# Reworking a minibinder for a cyanobacterial helix-turn-helix regulator

The target is a helix-turn-helix transcriptional regulator from Cyanobacteriota, or possibly one domain of it.

Target sequence: MSSPYGLGRPKKFQPQETNSPLKKFRLAAKLTQEQLAQEIGVAVSTIRRWEKGQAEPTMTVAQMKSFCRAIKRDFEELPNSLLP

Starting binder: GNEELIEEIEYYLNLALKAKNSKELFDYLSIVLGYISEVNIDSYPKKTDDLFDDLFDELYIAAEMIVMKEEPFDIQMKKIKKAYKILEKILKQ

Backbone model:
Amino acid sequence: MSSPYGLGRPKKFQPQETNSPLKKFRLAAKLTQEQLAQEIGVAVSTIRRWEKGQAEPTMTVAQMKSFCRAIKRDFEELPNSLLP
Amino acid sequence: GNEELIEEIEYYLNLALKAKNSKELFDYLSIVLGYISEVNIDSYPKKTDDLFDDLFDELYIAAEMIVMKEEPFDIQMKKIKKAYKILEKILKQ
């Protein structure tokens, strides 16, 4: 049971605001960073660096196909850059 | 500061663990996600920053499952249990 006065501020759920197109696609597909890393075949630290803009995402064609499948998007829906 | 935010996060995540249905769960998740968004992540070392990312993702995805009416309640609750274990790691920092 919650009390509107006793347990904190109620706050409406809001979509994550992010500068990372990669993070936006990933969260829309309901994937954790670990899950996306597994789908592409990269280390989770690679996903973290890509989303923080610490490295430019680079993928083989096979990895890109896996990425698009995982995020449920066609390649043509991707922006020209996944950098934040 | 961050210490008070962490206390609020812990409090409401514990209430989420006791939620009886997706409606109650979503109410608590909305509050927790709001408090997480206020945490100054830059004030933490990278390892702890990564844990906050993991915490946010588990809770955000659970909230999306509820909004989209996806997955049964027990699957939603499994994500809350995983989130709580991540919070425990944050608290040990």

Every verdict on binding here comes from scoring the interfaces of predicted structures, so neither the structures nor the outcomes are measured.

## 1. p.Ser30Trp + p.Phe56Trp

With p.Ser30Trp + p.Phe56Trp, computed binding goes down. In the starting binder, Ser30 on helix 2 rests against target Lys12, and Phe56 on helix 3 grazes target Leu27. The variant cannot be placed reliably on the target. Tryptophan may be too bulky at either site, but the pair does not reveal which. The start remains the working design.

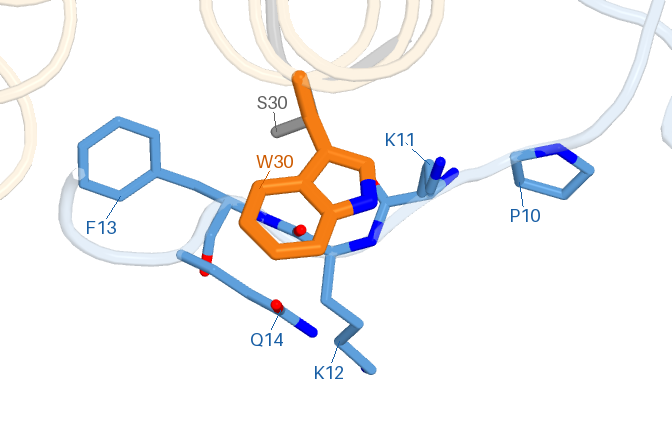
Binder p.Ser30Trp overlaid on the earlier pose near target Lys12 and Phe13, with the old side chain gray, the new one orange and target residues blue. The close-ups each come from a single predicted structure, whose polar contacts are dashed; only those that persist from model to model count as bonds in the text.

## 2. p.Glu7Lys + p.Glu64Met

The p.Glu7Lys + p.Glu64Met variant is more likely to bind, by the model. On binder helix 1, Glu7 has no lasting partner, whereas lysine lies against target Tyr5. On helix 3, Glu64 only brushes target Lys30, while methionine settles against target Leu27, Ala28 and Lys30.

Lysine's long carbon chain can cover an aromatic ring, and flexible, nonpolar methionine suits a greasy patch. Either could account for the gain, and both enter the working design.

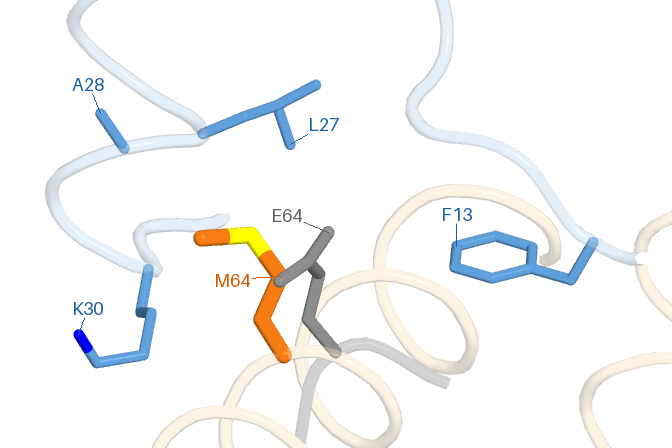
Binder p.Glu64Met with target Phe13, Leu27, Ala28 and Lys30.

## 3. p.Asp49Gln + p.Asp50Glu

Computed binding holds roughly steady after p.Asp49Gln + p.Asp50Glu. On binder helix 3, Asp49 forms a salt bridge with target Lys52, and Asp50 pairs with both target Arg48 and Lys52. Glutamine makes no consistent contact, and glutamate leans on Arg48 without either bridge.

These particular ion pairs seem dispensable, perhaps because water competes well for surface charges. Neither mutation is kept.

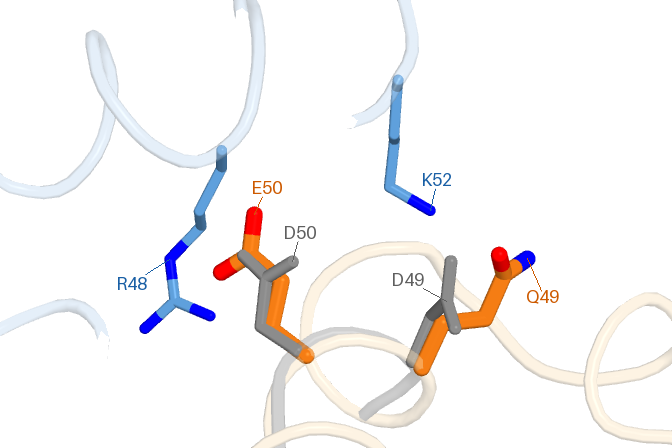
Binder p.Asp49Gln + p.Asp50Glu beside target Arg48 and Lys52.

## 4. p.Lys46Gln

By the score, p.Lys46Gln is about level with the working design. Lys46 on binder helix 3 puts a positive charge near target Lys52, which the neutral glutamine merely skims. Elsewhere, binder Tyr60 picks up a contact with target Pro15.

Removing the like charge may matter little because two flexible lysines can already bend apart. Lys46 stays.

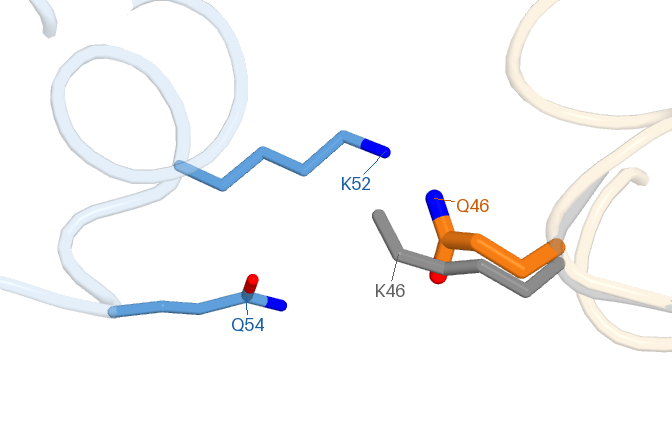
Binder p.Lys46Gln near target Lys52 and Gln54.

## 5. p.Ala63Ile + p.Lys82Ser

The combination p.Ala63Ile + p.Lys82Ser is inferior by the score. Neither Ala63 on binder helix 3 nor Lys82 on helix 4 consistently touches the target in the working design, and the variant's placement is uncertain, so the contacts do not explain the drop. Branched isoleucine and small serine both tend to favor helices less than the residues they replace, which is one possible cause. The pair is set aside.

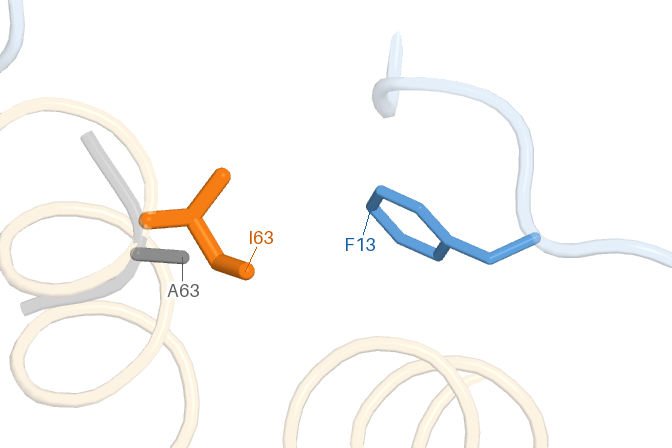
Binder p.Ala63Ile and target Phe13.

## 6. p.Asp50Lys

The mutation p.Asp50Lys leaves the design less likely to bind, by the model. Binder Asp50 bridges to target Arg48 and Lys52, and with lysine in its place no dependable complex emerges.

Glutamate gives up those bridges in step 3 without a net penalty, so the likelier problem is a positive charge facing two others. The working design keeps Asp50.

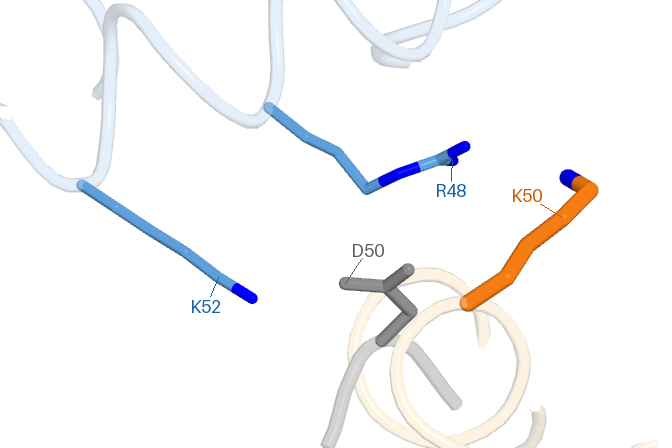
Binder p.Asp50Lys with target Arg48 and Lys52.

## 7. p.Tyr60Trp

Computed binding goes down sharply with p.Tyr60Trp. Tyr60 on binder helix 3 nestles against target Phe13 and Leu27, a hydrophobic surface well suited to an aromatic ring. The tryptophan variant has no well-defined position on the target. Its larger, fused rings probably fit this space poorly, suggesting that being aromatic is not enough. Tyr60 is retained.

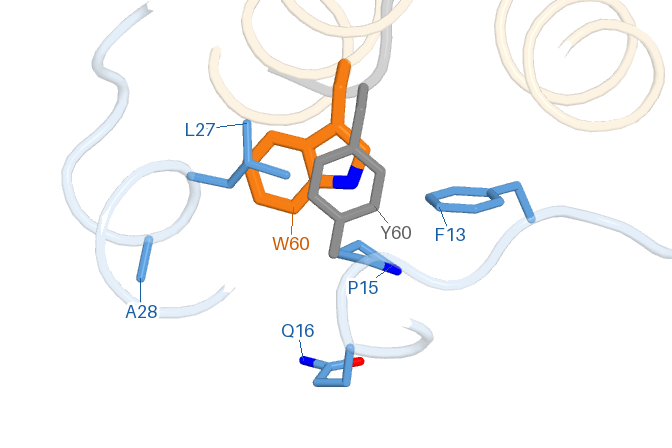
Binder p.Tyr60Trp among target Phe13, Pro15, Gln16 and Leu27.

## 8. p.Ile61Tyr

The p.Ile61Tyr variant is far inferior by the score. Ile61, also on binder helix 3, tucks against target Leu27, Lys30, Leu31 and Thr32. With tyrosine, the predicted arrangement is too uncertain to read. A site that accommodates a compact aliphatic group plausibly lacks room for a long, rigid ring. The mutation is dropped.

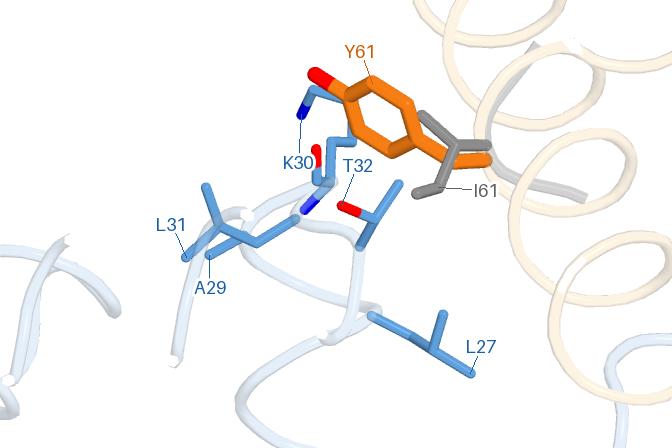
Binder p.Ile61Tyr superimposed on the earlier pose, with target Leu27, Lys30, Leu31 and Thr32.

## 9. p.Met68Asp

With p.Met68Asp, computed binding goes up. Met68, toward the end of binder helix 3, hardly reaches target Lys30. Aspartate sits against that lysine and forms a salt bridge with it. Binder Glu70 also closes in on target Lys30 and binder Ala63 meets target Phe13, although binder Asp53 loses its bridge to target Lys52.

Trading a marginal nonpolar contact for a complementary charge probably drives the improvement. Asp68 joins the working design.

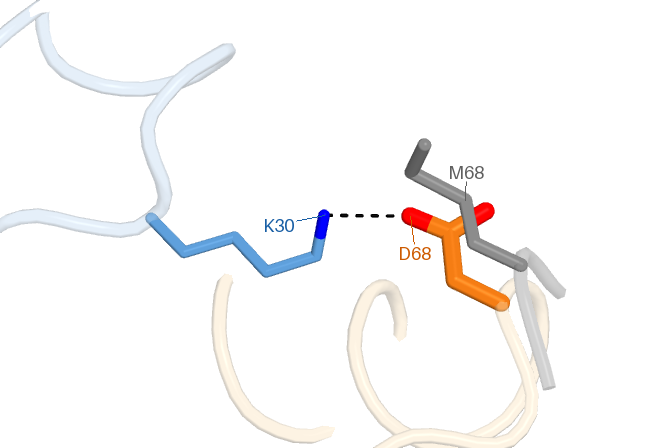
Binder p.Met68Asp beside target Lys30.

## 10. p.Phe56Leu + p.Asp57Gly

By the model, p.Phe56Leu + p.Asp57Gly is much less likely to bind. At binder position 56, leucine touches target Gln16 just as phenylalanine does. Glycine, however, erases both the Asp57 salt bridge to target Arg26 and its contact with target Leu27. Binder Glu8 gains a contact with target Tyr5.

Glycine is the stronger suspect, since it could also loosen helix 3, but neither mutation is tested alone. Both are discarded.

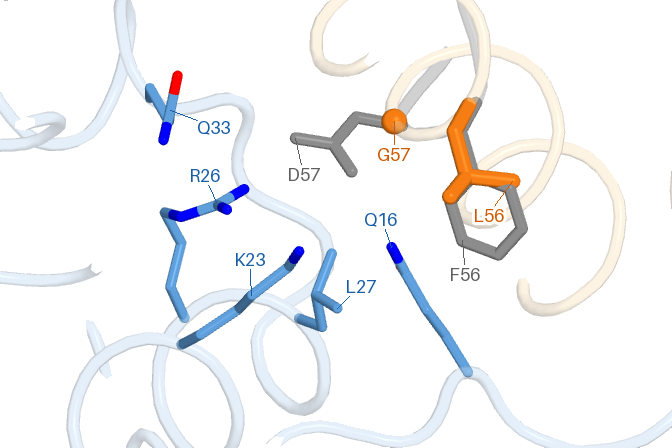
Binder p.Phe56Leu + p.Asp57Gly near target Gln16, Arg26 and Leu27.

## 11. p.Asp50Lys

Applied to the working design that now carries Asp68, p.Asp50Lys sends computed binding steeply down. The new lysine still lies along target Arg48, but a like-charge encounter replaces the salt bridges to target Arg48 and Lys52.

Other contacts go too: binder Asp54 loses its bridge to target Arg48, binder Asp57 leaves target Leu27, and binder Phe26 leaves target Phe13. This fits the idea that repulsion unsettles the wider interface. Asp50 stays.

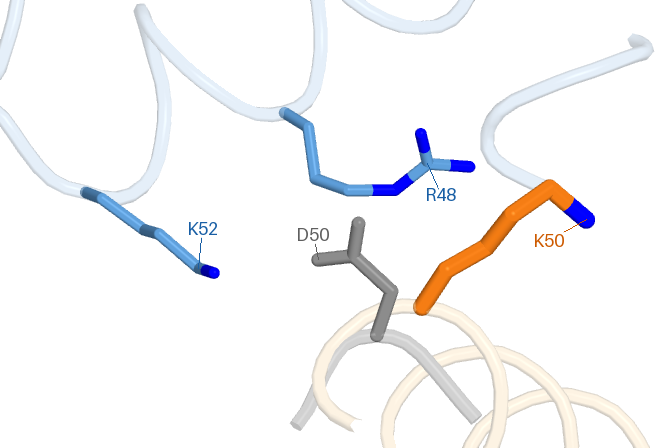
Target Arg48 and Lys52 alongside binder p.Asp50Lys.

## 12. p.Ile61Asp

The design with p.Ile61Asp is far less likely to bind, by the model. Isoleucine's contacts with target Leu27, Lys30, Leu31 and Thr32 give way to a complex that cannot be modelled with confidence.

Although that lysine accepts an acidic partner at binder position 68, a carboxylate here would probably have to shed water beside two leucines. Together with step 8, this suggests that both shape and nonpolar character matter. Ile61 remains.

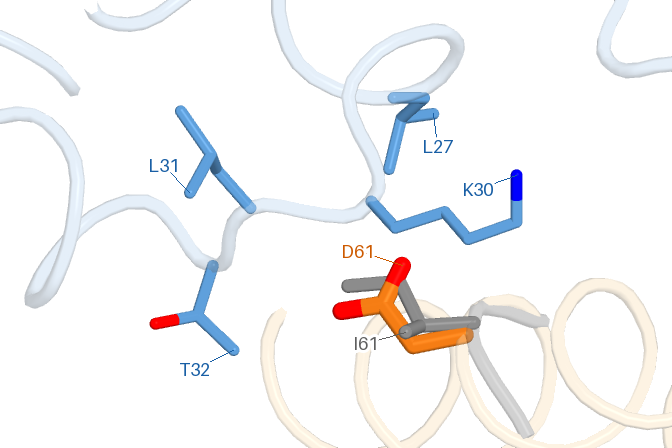
Binder p.Ile61Asp laid over the earlier pose, with target Leu27, Lys30, Leu31 and Thr32.

## 13. p.Ser37Tyr

Computed binding is essentially unchanged by p.Ser37Tyr. Neither side chain at this spot on binder helix 2 finds a stable partner on the target, so the ring appears to add bulk without adding interface. Farther off, binder Asp53 regains its bridge to target Lys52, while binder Asp57 slips off target Leu27. The working design keeps serine.

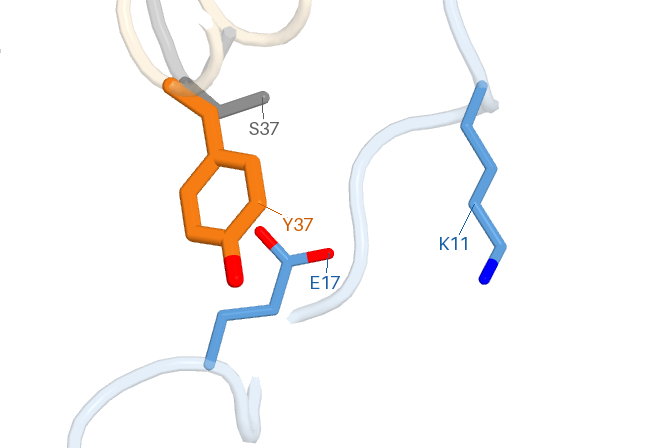
Binder p.Ser37Tyr with target Lys11 and Glu17.

## 14. p.Tyr11Ile + p.Asp50Lys

The pairing p.Tyr11Ile + p.Asp50Lys is greatly inferior by the score. Tyr11 on binder helix 1 covers target Ser3, Pro4 and Tyr5, while the smaller isoleucine reaches only Tyr5. Binder Lys50 again sets its charge against target Arg48. The whole binder shifts: its Glu4 and Glu8 come away from target Leu7, and its Tyr12 loses a hydrogen bond to the backbone of target Ser3.

Because p.Asp50Lys alone causes a large drop, the cost of isoleucine cannot be judged. Neither is carried forward.

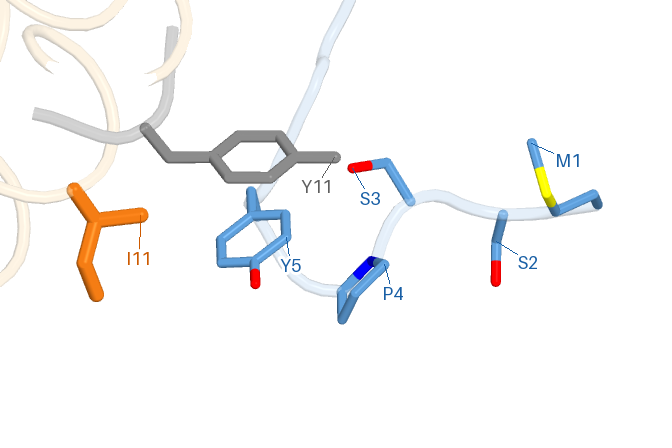
Binder p.Tyr11Ile beside target Ser3, Pro4 and Tyr5.

## 15. p.Phe56Asn

After p.Phe56Asn, computed binding goes up by a wide margin. Binder Phe56 presses a nonpolar ring against target Gln16, whereas asparagine makes a hydrogen bond to it. A salt bridge also appears between binder Lys82 and target Glu34.

Amides can both donate and accept hydrogen bonds, so asparagine probably suits this polar neighbor better than a hydrophobic group does. Asn56 becomes part of the working design.

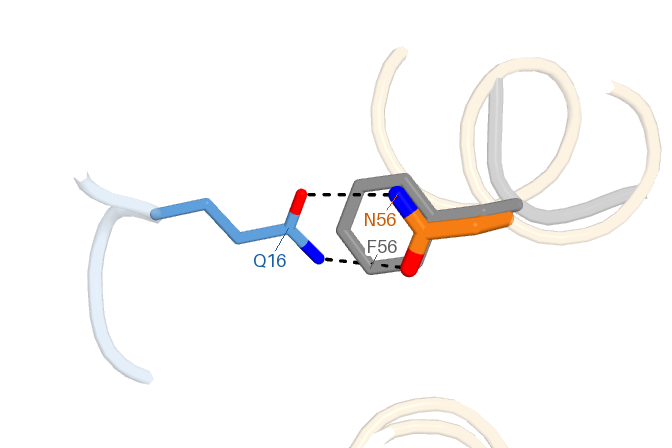
Binder p.Phe56Asn and target Gln16.

## 16. p.Phe26Leu

The p.Phe26Leu variant is about as likely to bind as the working design, by the model. Both side chains reach target Phe13 from binder helix 2, so a ring does not seem essential here. Binder Ser30 adds a contact with target Lys12 and a hydrogen bond to the backbone of target Phe13, with no clear net benefit. Phe26 stays.

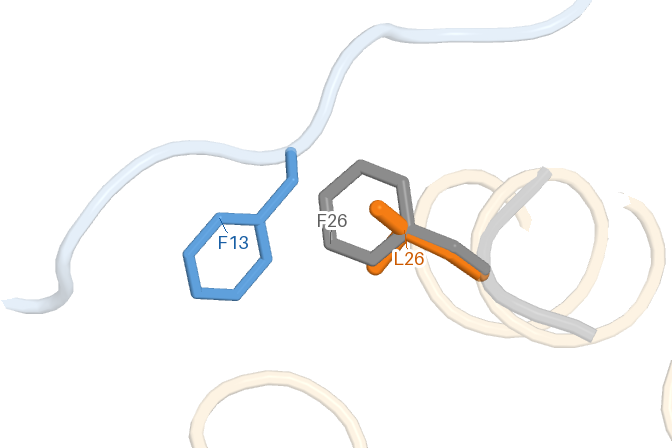
Binder p.Phe26Leu next to target Phe13.

## 17. p.Ile31Val + p.Tyr60Phe

By the score, p.Ile31Val + p.Tyr60Phe is inferior. Ile31 on binder helix 2 rests on target Pro10, but the shorter valine only grazes target Arg9. At binder position 60, phenylalanine keeps tyrosine's contacts with target Phe13, Gln16 and Leu27, yet loses Pro15 and the hydrogen bond to the Gln16 backbone. Binder Ser30 also parts from target Phe13.

The missing methyl group, the missing hydroxyl or both could be responsible. The working design is unchanged.

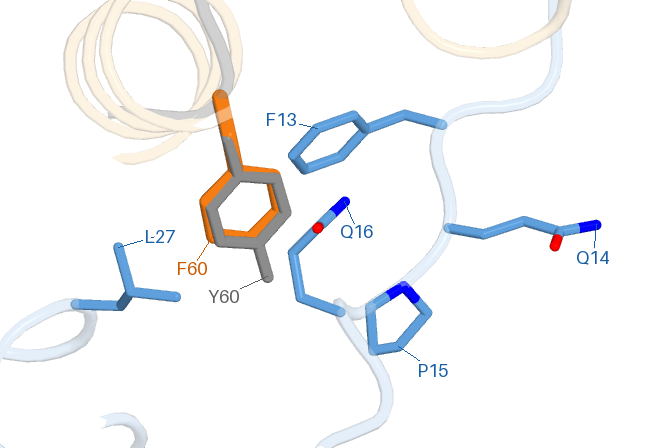
Binder p.Tyr60Phe with target Phe13, Pro15, Gln16 and Leu27.

## 18. p.Phe26Leu + p.Leu33Phe

With p.Phe26Leu + p.Leu33Phe, computed binding goes far down. On binder helix 2, Phe33 touches target Phe13 as leucine does, but binder positions 26 and 30 both lose hold of that ring. Binder Glu8 also gives up its packing and backbone hydrogen bond with target Leu7.

Since p.Phe26Leu alone is neutral, the loss points to p.Leu33Phe, by itself or in combination. Its bulk may push neighboring residues off the target. Neither mutation is kept.

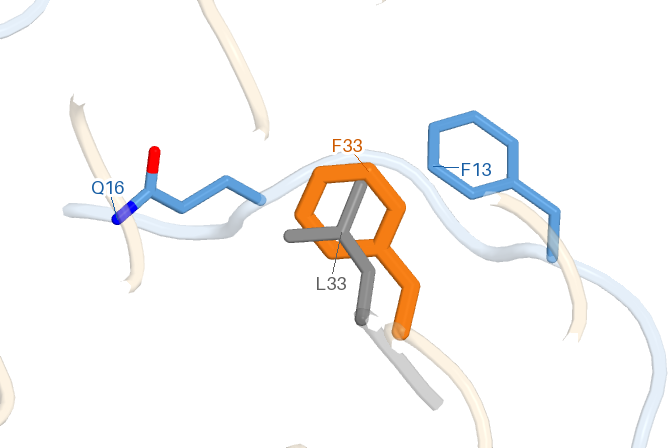
Binder p.Leu33Phe near target Phe13 and Gln16.

## The resulting design

The best design overall comes from step 15 and carries p.Glu7Lys + p.Phe56Asn + p.Glu64Met + p.Met68Asp. It is far superior to the start by the score, and its interface is predicted with confidence.

Final binder: GNEELIKEIEYYLNLALKAKNSKELFDYLSIVLGYISEVNIDSYPKKTDDLFDDLNDELYIAAMMIVDKEEPFDIQMKKIKKAYKILEKILKQ

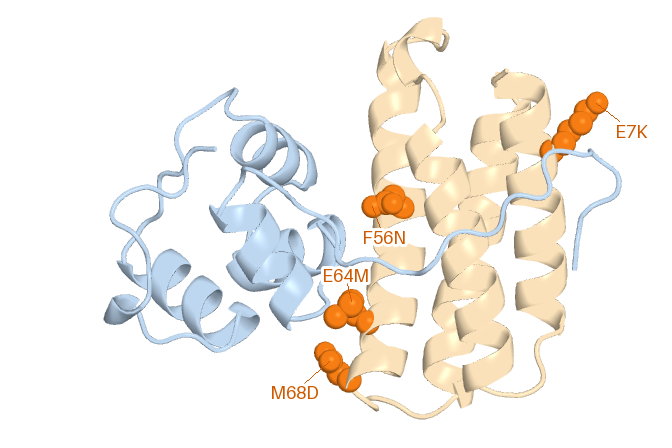
The whole final complex, with the target pale blue, the binder pale orange and side chains that differ from the start as orange spheres.

## What this target wants from a binder

The predictions favor a closely fitted hydrophobic center. Binder Tyr60 spans target Phe13 and Leu27 while hydrogen bonding to the target backbone, and compact Ile61 fits against target Leu27 and Leu31. Binder Phe26, Leu33, Ala63, Val67 and, in the final model, Met64 surround target Phe13, with leucine also tolerated at position 26. Toward the target's N terminus, binder Lys7 and Tyr11 cover target Tyr5 and binder Ile31 meets target Pro10, though their individual contributions are untested.

Around that center, the model prefers matched polar partners: a small amide at binder position 56 for target Gln16, and an acid at 68 for target Lys30. Binder Asp50, Asp54, Asp57 and Glu70 complete an acidic face opposite the target's arginines and lysines, although not every salt bridge appears necessary.

The predictions disfavor a positive charge at binder position 50, tryptophan at 60, and tyrosine or aspartate at 61. Paired mutations also cast doubt on phenylalanine at 33 and, less directly, glycine at 57.